# Mutating a minibinder against a Bacteroidota copper-binding protein

A glutamine, able both to give and to accept hydrogen bonds, stands on a strand of the target in a site that also takes in nonpolar loop residues and an alanine-rich helical stretch. The target is a copper-binding protein from Bacteroidota, possibly one domain of it, and its partner is a 75-residue minibinder. All structures and outcomes here are computed, not measured.

Target sequence: MLNARPVLVKTILAGAFLMFAGAANAQCRSFAKNKCVPELAPFKFNESFNAAQLAPGEEAEVKLTFYSGQEYRVKVCTHPILGEVNWKLVDENNKIVFESLADNPKPHFDLKAASTVPMKVVVWVPTRDTGDMVHVGCVAILMGFKE

Starting binder: QNEMRVRGRGNPRVRRIREELRREFDRPFGQEALRRLERYRREGLSADEIEARIERLQEEYLEEYNRELNQRLRQ

The predicted pose of the binder on its target:
């Protein structure tokens, strides 16, 4: 392949794409895979990498569907540099099904769906009262299931 | 399943600086990560060894990113 320009262009474009696609997003997916997914055991990870870098005062959400008769584990996992976060699982009527607060964090929430229902996981990062340093870090919202 | 959507106000100045840093840091980090990946493959490191080394690089990047963020916030 002495005409290396098409191959070289693909290599250069792939590298440029990675640089422009955001190293922080790639880091948060890697964080979720390596540090968070193992904590779902014995539930099987559903292969949805819902992870993003968050800062104090930000929130994130993901809509999840829980199918009738299935057992699930829902877990929110954070990079230590960000610290503990608040999160909740709410039903379609915005009723709180489960809540974990940063000052008393829960490791996960397990449920068995009696009917097929949509729900939402909402995460919000506390703002610091002291006005000290601001740290950003990955948050992952993971879902596992049992067969 | 839907993608995770980031909402919320956060501090606008923090958000602005984070965006500036992302534009400044992502290219050098991506270049370094690719260079290290190619080197480790040539050296014959296993996939697990390569992943561990790239993970350490990602942690260093996050630490420097946060350090620079706070330096700019104090200015």
């Amino acid at each position: 392949m002495l005409n290396a320009r098409p191959v070289l262009v693909k290599t250069i474009l792939a590298g440029a794409f990675l640089m422009f696609a955001g190293a922080a997003n790639a880091q948060c997916r890697s964080f979720a895979k390596n540090k968070c997914v193992p904590e779902l055991a014995p539930f099987k990870f559903n292969e949805s990498f819902n992870a993003a870098q968050l800062a104090p005062g930000e929130e994130a959400e993901v809509k999840l569907t829980f199918y009738s008769g299935q057992e699930y584990r829902v877990k929110v996992c954070t990079h230590p540099i960000l610290g503990e976060v608040n999160w909740k699982l709410v039903d379609e009527n915005n009723k709180i099904v489960f809540e974990s607060l940063a000052d008393n964090p829960k490791p996960h929430f397990d449920l068995k769906a009696a009917s097929t229902v949509p729900m939402k996981v909402v995460v919000w990062v506390p703002t610091r009262d002291t006005g000290d340093m601001v740290h950003v870090g990955c948050v992952a919202i993971l879902m596992g299931f049992k067969e | 399943q839907n993608e995770m959507r980031v909402r919320g106000r956060g501090n606008p100045r923090v958000r602005r600086i984070r965006e500036e840093l992302r534009r400044e840091f992502d290219r050098p980090f991506g270049q370094e990560a690719l260079r290290r990946l190619e080197r480790y493959r040539r050296e014959g490191l296993s996939a697990d060894e390569i992943e561990a080394r790239i993970e350490r690089l990602q942690e260093e990047y996050l630490e420097e990113y946060n350090r620079e963020l706070n330096q700019r916030l104090r200015q």

The binder pairs a short strand with the target's Glu59 and Glu61 and lays two helices across the site. Each round makes one mutation in the working design, the best binder so far.

## Leu62 to Pro

How is binding affected by Leu62 to Pro? Positively, in the prediction. On the binder's second helix, leucine touches target Gln27 and His79, while proline keeps only His79. Nearby, binder Glu59 gains a salt bridge to target Lys35, and binder Tyr61 and Tyr65 settle against target Gln27 and Gln53. Although the first helix loses some contacts, the compact ring may let its neighbors fit better. Pro62 is carried forward.

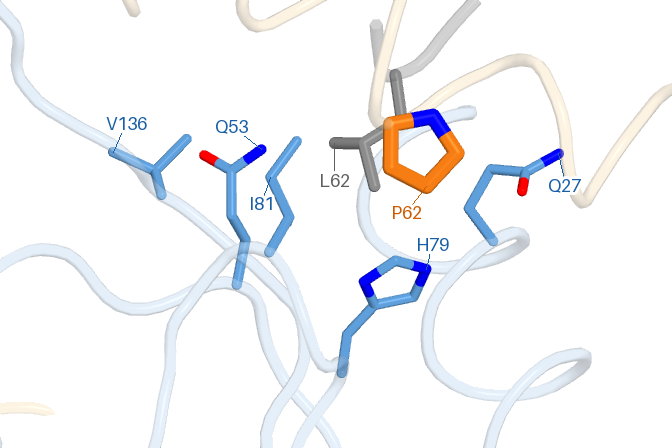
Leu62 to Pro, with the old side chain gray, the new one orange, and target residues including Gln27 and His79 blue. Here and below, any dashes link polar atoms that lie close in one sampled model; the discussion ignores those that don't recur across predictions.

## Pro62 to His

What does Pro62 to His mean for target engagement? Much weaker engagement is predicted. Histidine still rests on target His79, but binder Glu59 loses its bridge to target Lys35, and new contacts elsewhere do not compensate. The larger, more polar ring may fit poorly here.

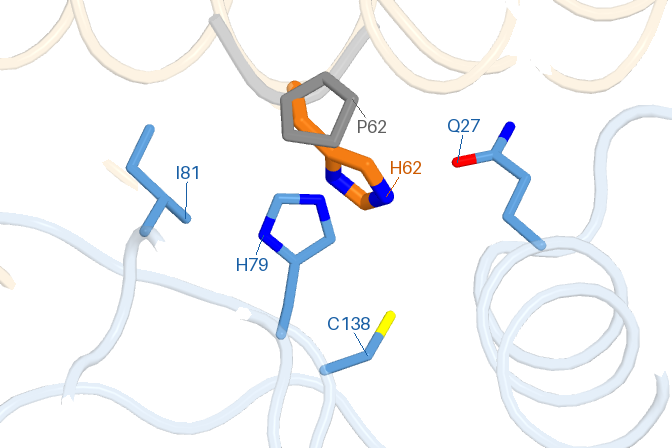
Pro62 to His beside target Gln27, His79 and Ile81.

## Pro62 to Ser

Would Pro62 to Ser be a step backward? Yes, modelled binding worsens. The binder shifts, and serine leaves target His79 to hydrogen-bond with the backbone of target Ala24 and Gln27. Small size alone seems insufficient, and proline stays.

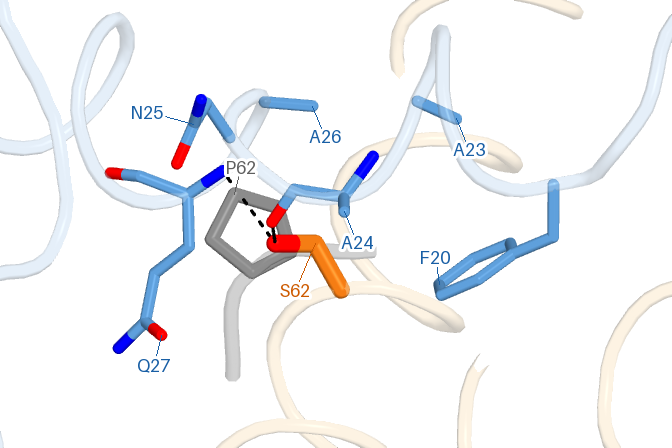
Pro62 to Ser near target Ala24, Ala26 and Gln27, with the old binder laid onto the new pose.

## Arg18 to Phe

How does binding respond to Arg18 to Phe? It is predicted to weaken. From the first helix, arginine hydrogen-bonds to the side chain and backbone of target Gln53 and pairs with target Glu58. Phenylalanine merely lies against target Gln53 and Val136. Binder Arg15 takes over the salt bridge, but packing appears a poor trade for the hydrogen bonds.

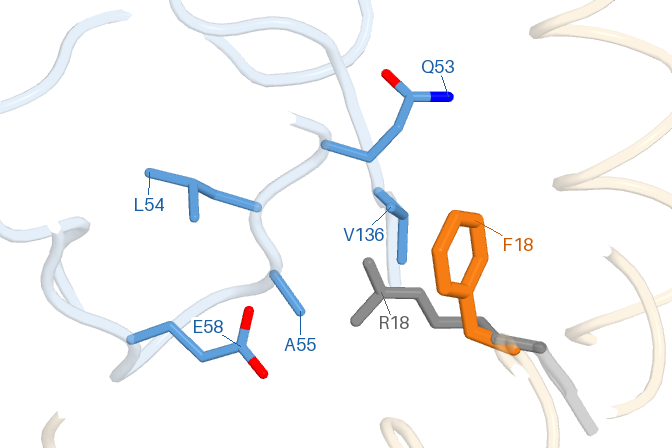
Arg18 to Phe with target Gln53, Glu58 and Val136.

## Asn70 to Ile

What follows for engagement from Asn70 to Ile? A large loss is expected. Late in the second helix, asparagine touches target Met133 and hydrogen-bonds to the backbone of target Val134. Isoleucine's side chain cannot make that bond, which is a plausible cause, though the variant cannot be placed reliably on the target.

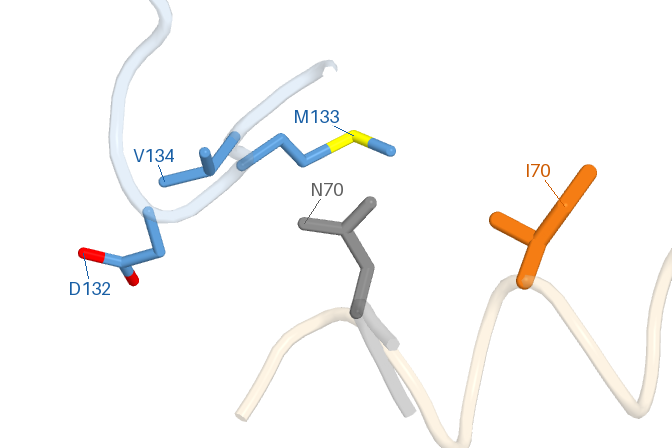
Asn70 to Ile, laid onto the earlier pose beside target Asp132, Met133 and Val134.

## Leu69 to Ile

Would Leu69 to Ile set the binder back? Yes, predicted binding declines. Both side chains reach from the second helix to target Val136, but with isoleucine the binder moves and its Glu59 parts from target Lys35. Branching close to the backbone may suit this helical position less well.

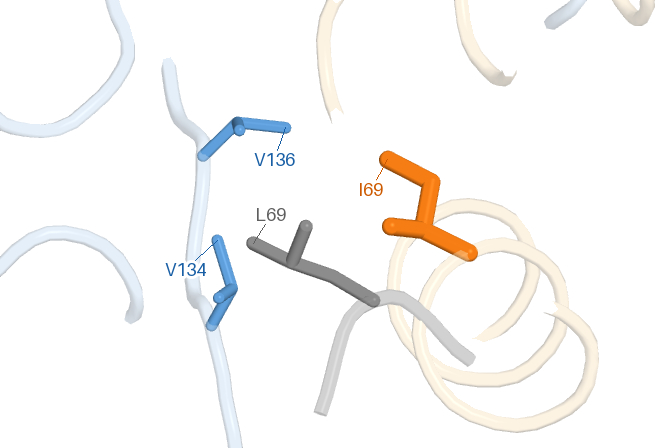
Leu69 to Ile beside target Val134 and Val136.

## Glu59 to Lys

How is binding affected by the binder's Glu59 to Lys? Very negatively, by prediction. This second-helix glutamate forms a salt bridge with target Lys35, so the mutation would put two positive charges together. Repulsion is a reasonable inference, but no trustworthy arrangement of the complex emerges to confirm it.

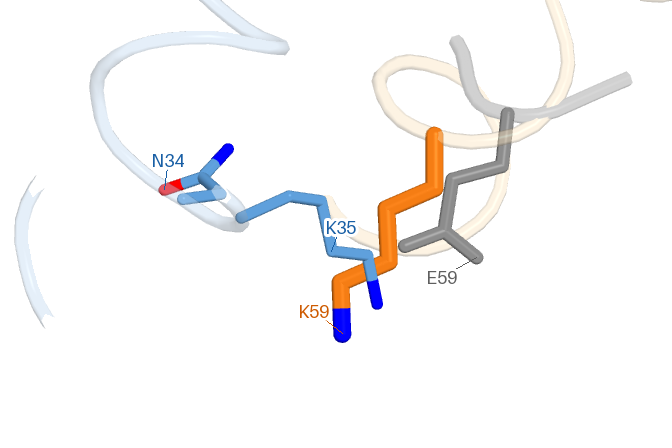
Glu59 to Lys, laid onto the earlier pose near target Asn34 and Lys35.

## Arg22 to Glu

What is the consequence of Arg22 to Glu for engagement? Much stronger engagement is predicted. Neither residue holds a lasting contact with the target from this first-helix position, so the contacts do not explain the gain. Longer-range electrostatics or an effect within the binder may contribute. Glu22 joins Pro62 in the working design.

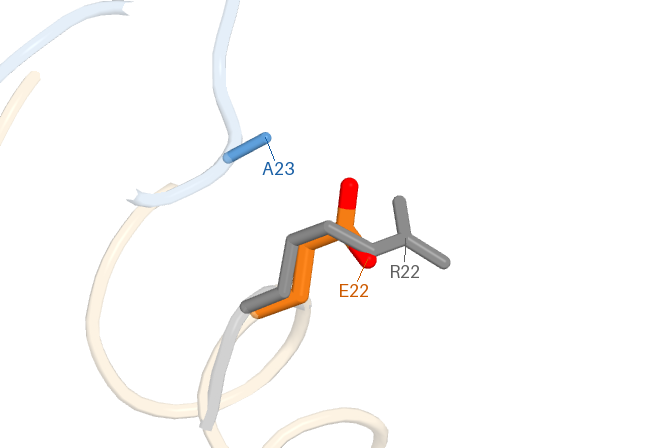
Arg22 to Glu with target Ala23.

## Gln58 to His

Would Gln58 to His be a step backward? No, it is a predicted step forward. On the second helix, glutamine hydrogen-bonds to target Ser30, whereas histidine lies across target Ala26, Gln27 and Ser30. Binder Phe29 also regains target Ala23. The flat ring probably covers this helical surface better, and His58 is kept.

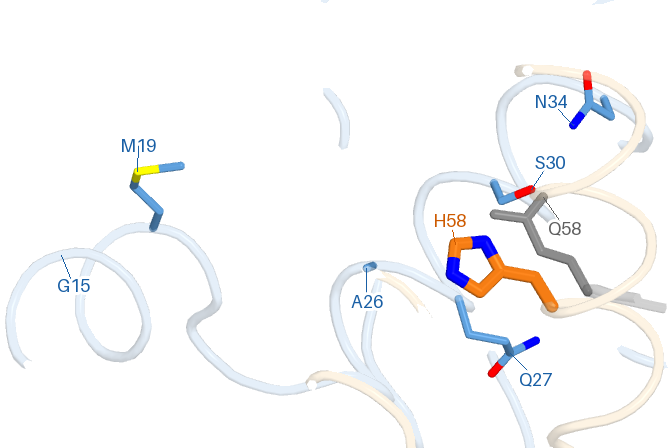
Gln58 to His with target Ala26, Gln27 and Ser30.

## Tyr61 to His

How does Tyr61 to His affect binding? Computed binding falls sharply. Tyrosine spans target Ala23, Ala24 and Gln27 from the second helix, while histidine finds no stable partner. The binder shifts, and its Asp26 and Phe29 also leave target Ala23. The alanine patch seems to need a larger, less polar ring.

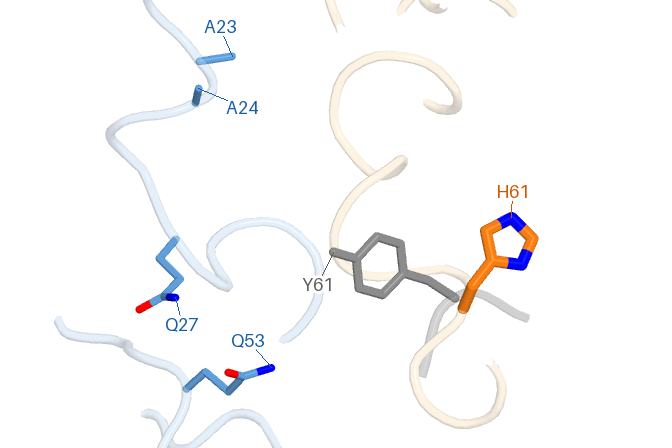
Tyr61 to His near target Ala23, Ala24 and Gln27.

## Arg27 to His

What does the binder's Arg27 to His mean for engagement? It is expected to be far weaker. Neither side chain steadily touches the target from this first-helix position. Among other changes, binder Glu51 loses its salt bridge to target Lys33, but no direct contact accounts for so large a drop.

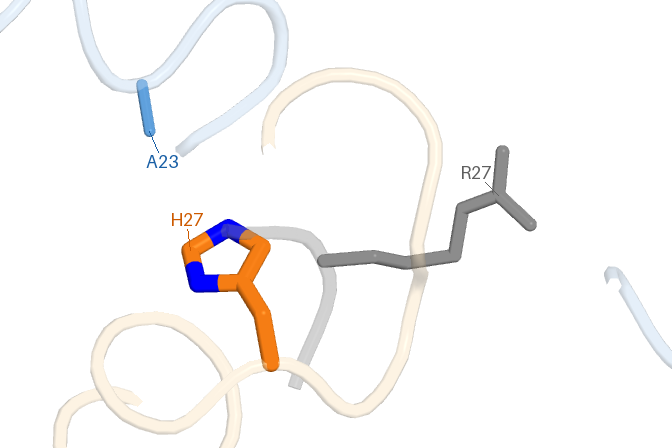
Arg27 to His near target Ala23, with the old binder laid onto the new pose.

## Arg9 to Thr

Would Arg9 to Thr set the binder back? No, the prediction is more like standing still. This loop arginine only grazes target Gly57 and Glu58, and threonine still brushes Gly57, so little seems to be at stake. The working design keeps Arg9.

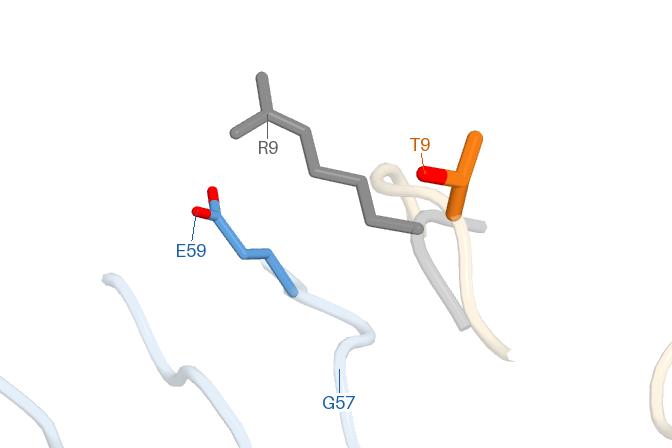
Arg9 to Thr beside target Gly57 and Glu59.

## Gln31 to Met

How is binding affected by Gln31 to Met? It isn't, really, as modelled. Neither residue keeps hold of the target from this first-helix position. Elsewhere, binder Arg5 gains a salt bridge to target Glu61 while binder Pro62 slips off target Gln27. Gln31 stays.

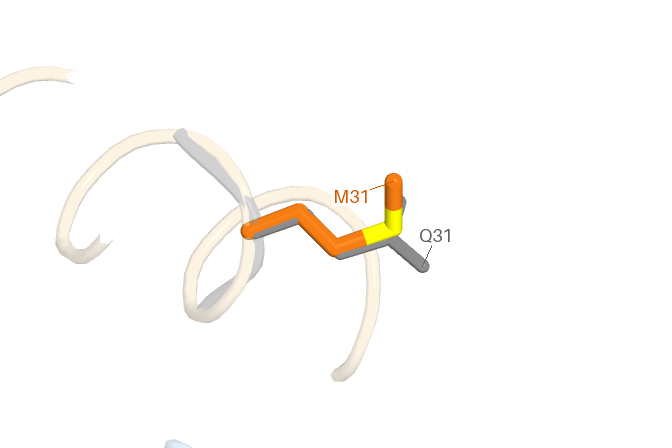
Gln31 to Met, with no target residue close enough to draw.

## Arg18 to Ser

What follows for engagement from Arg18 to Ser? A steep decline is predicted. Serine makes none of arginine's bonds to target Gln53 and Glu58, presumably because it is too short. The binder shifts and its Arg15 reaches both residues, but contacts with target Ala23 are lost.

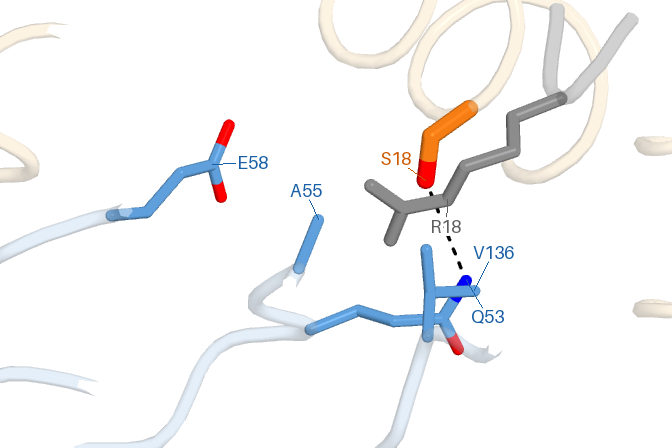
Arg18 to Ser with target Gln53, Glu58 and Val136.

## Leu34 to Glu

Would Leu34 to Glu be a step backward? Yes, predicted binding worsens greatly. Leucine, on the first helix, rests against target Phe20, and glutamate gives up that contact. A charged group is probably a poor replacement for a nonpolar one beside this aromatic ring.

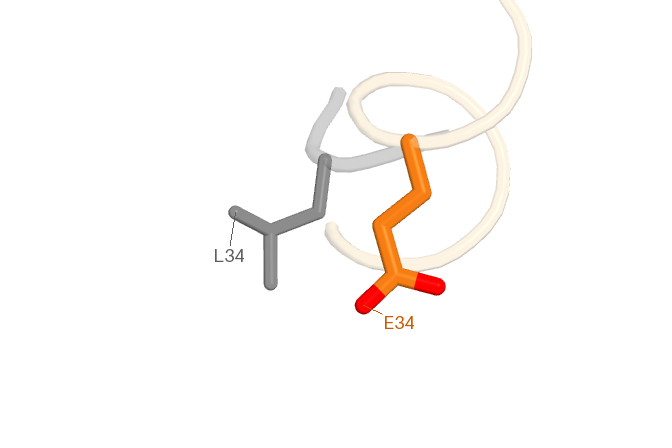
Leu34 to Glu, with the old binder laid onto the new pose and no target residue close enough to draw.

## Phe29 to His

How does binding respond to Phe29 to His? Very badly, in the model. Phenylalanine meets target Ala23 from the first helix, but histidine makes no lasting contact. The binder moves, and its His58 loses target Ala26. An alanine's methyl group likely favors the more hydrophobic ring.

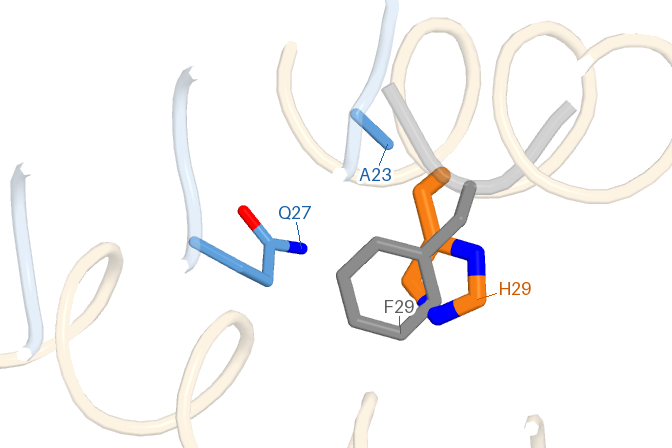
Phe29 to His near target Ala23 and Gln27.

## Arg18 to Leu

What is the consequence of Arg18 to Leu for engagement? Far weaker engagement is expected. Leucine touches target Val136 but cannot reproduce arginine's bonds to target Gln53 and Glu58. Binder Arg15 again steps in as the complex rearranges. Taken with phenylalanine and serine, this suggests that the position needs both reach and polar chemistry.

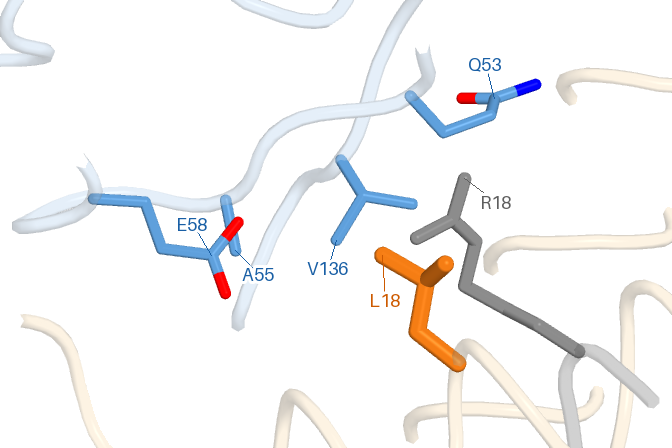
Arg18 to Leu with target Gln53, Glu58 and Val136.

## Tyr61 to Leu

Would Tyr61 to Leu set the binder back? Yes, and by a long way in predicted binding. Leucine keeps target Gln27 but loses target Ala23 and Ala24, and the binder shifts. Since histidine also fares poorly, neither a ring nor hydrophobicity alone appears to replace tyrosine's broad surface.

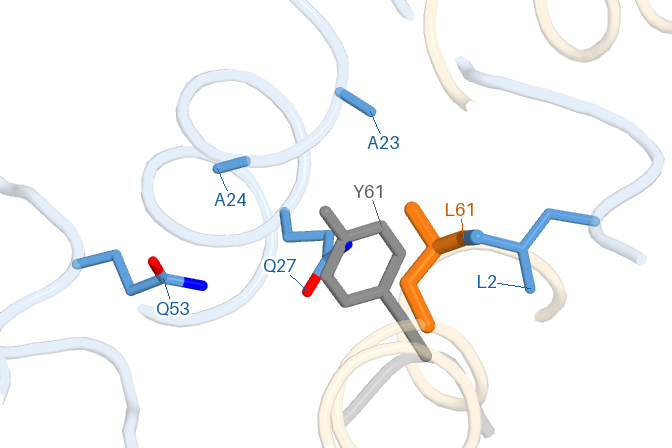
Tyr61 to Leu near target Ala23, Ala24 and Gln27.

## What does this target want from a binder?

The best design carries Leu62 to Pro, Arg22 to Glu and Gln58 to His, and is predicted to bind far better than the start.

Final binder: QNEMRVRGRGNPRVRRIREELEREFDRPFGQEALRRLERYRREGLSADEIEARIERLHEEYPEEYNRELNQRLRQ

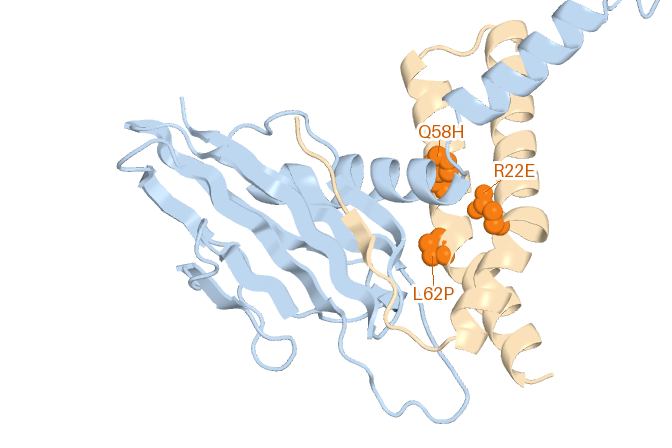
The whole final complex, with the target pale blue, the binder pale orange and side chains that differ from the start as orange spheres.

The predictions favor broad or nonpolar side chains along the target's stretch from Phe20 to Ser30, supplied by binder Phe29, Leu34, His58 and Tyr61. At binder position 62, compact proline does best beside target His79. Specific polar partners matter too: binder Arg18 for target Gln53 and Glu58, and binder Asn70 for the backbone of target Val134, with neighboring binder Leu69 on target Val136. The strand pairing and the packing of binder Met4 persist, though no round tests them.

On the binder, the predictions favor glutamate over arginine at 22 and arginine over histidine at 27, for reasons the contacts leave open, while positions 9 and 31 tolerate the mutations tried. They argue against replacing Arg18 or Tyr61, making position 29 or 34 more polar, putting histidine or serine at 62, using isoleucine at 69 or 70, and turning a lysine at 59 toward the target's Lys35.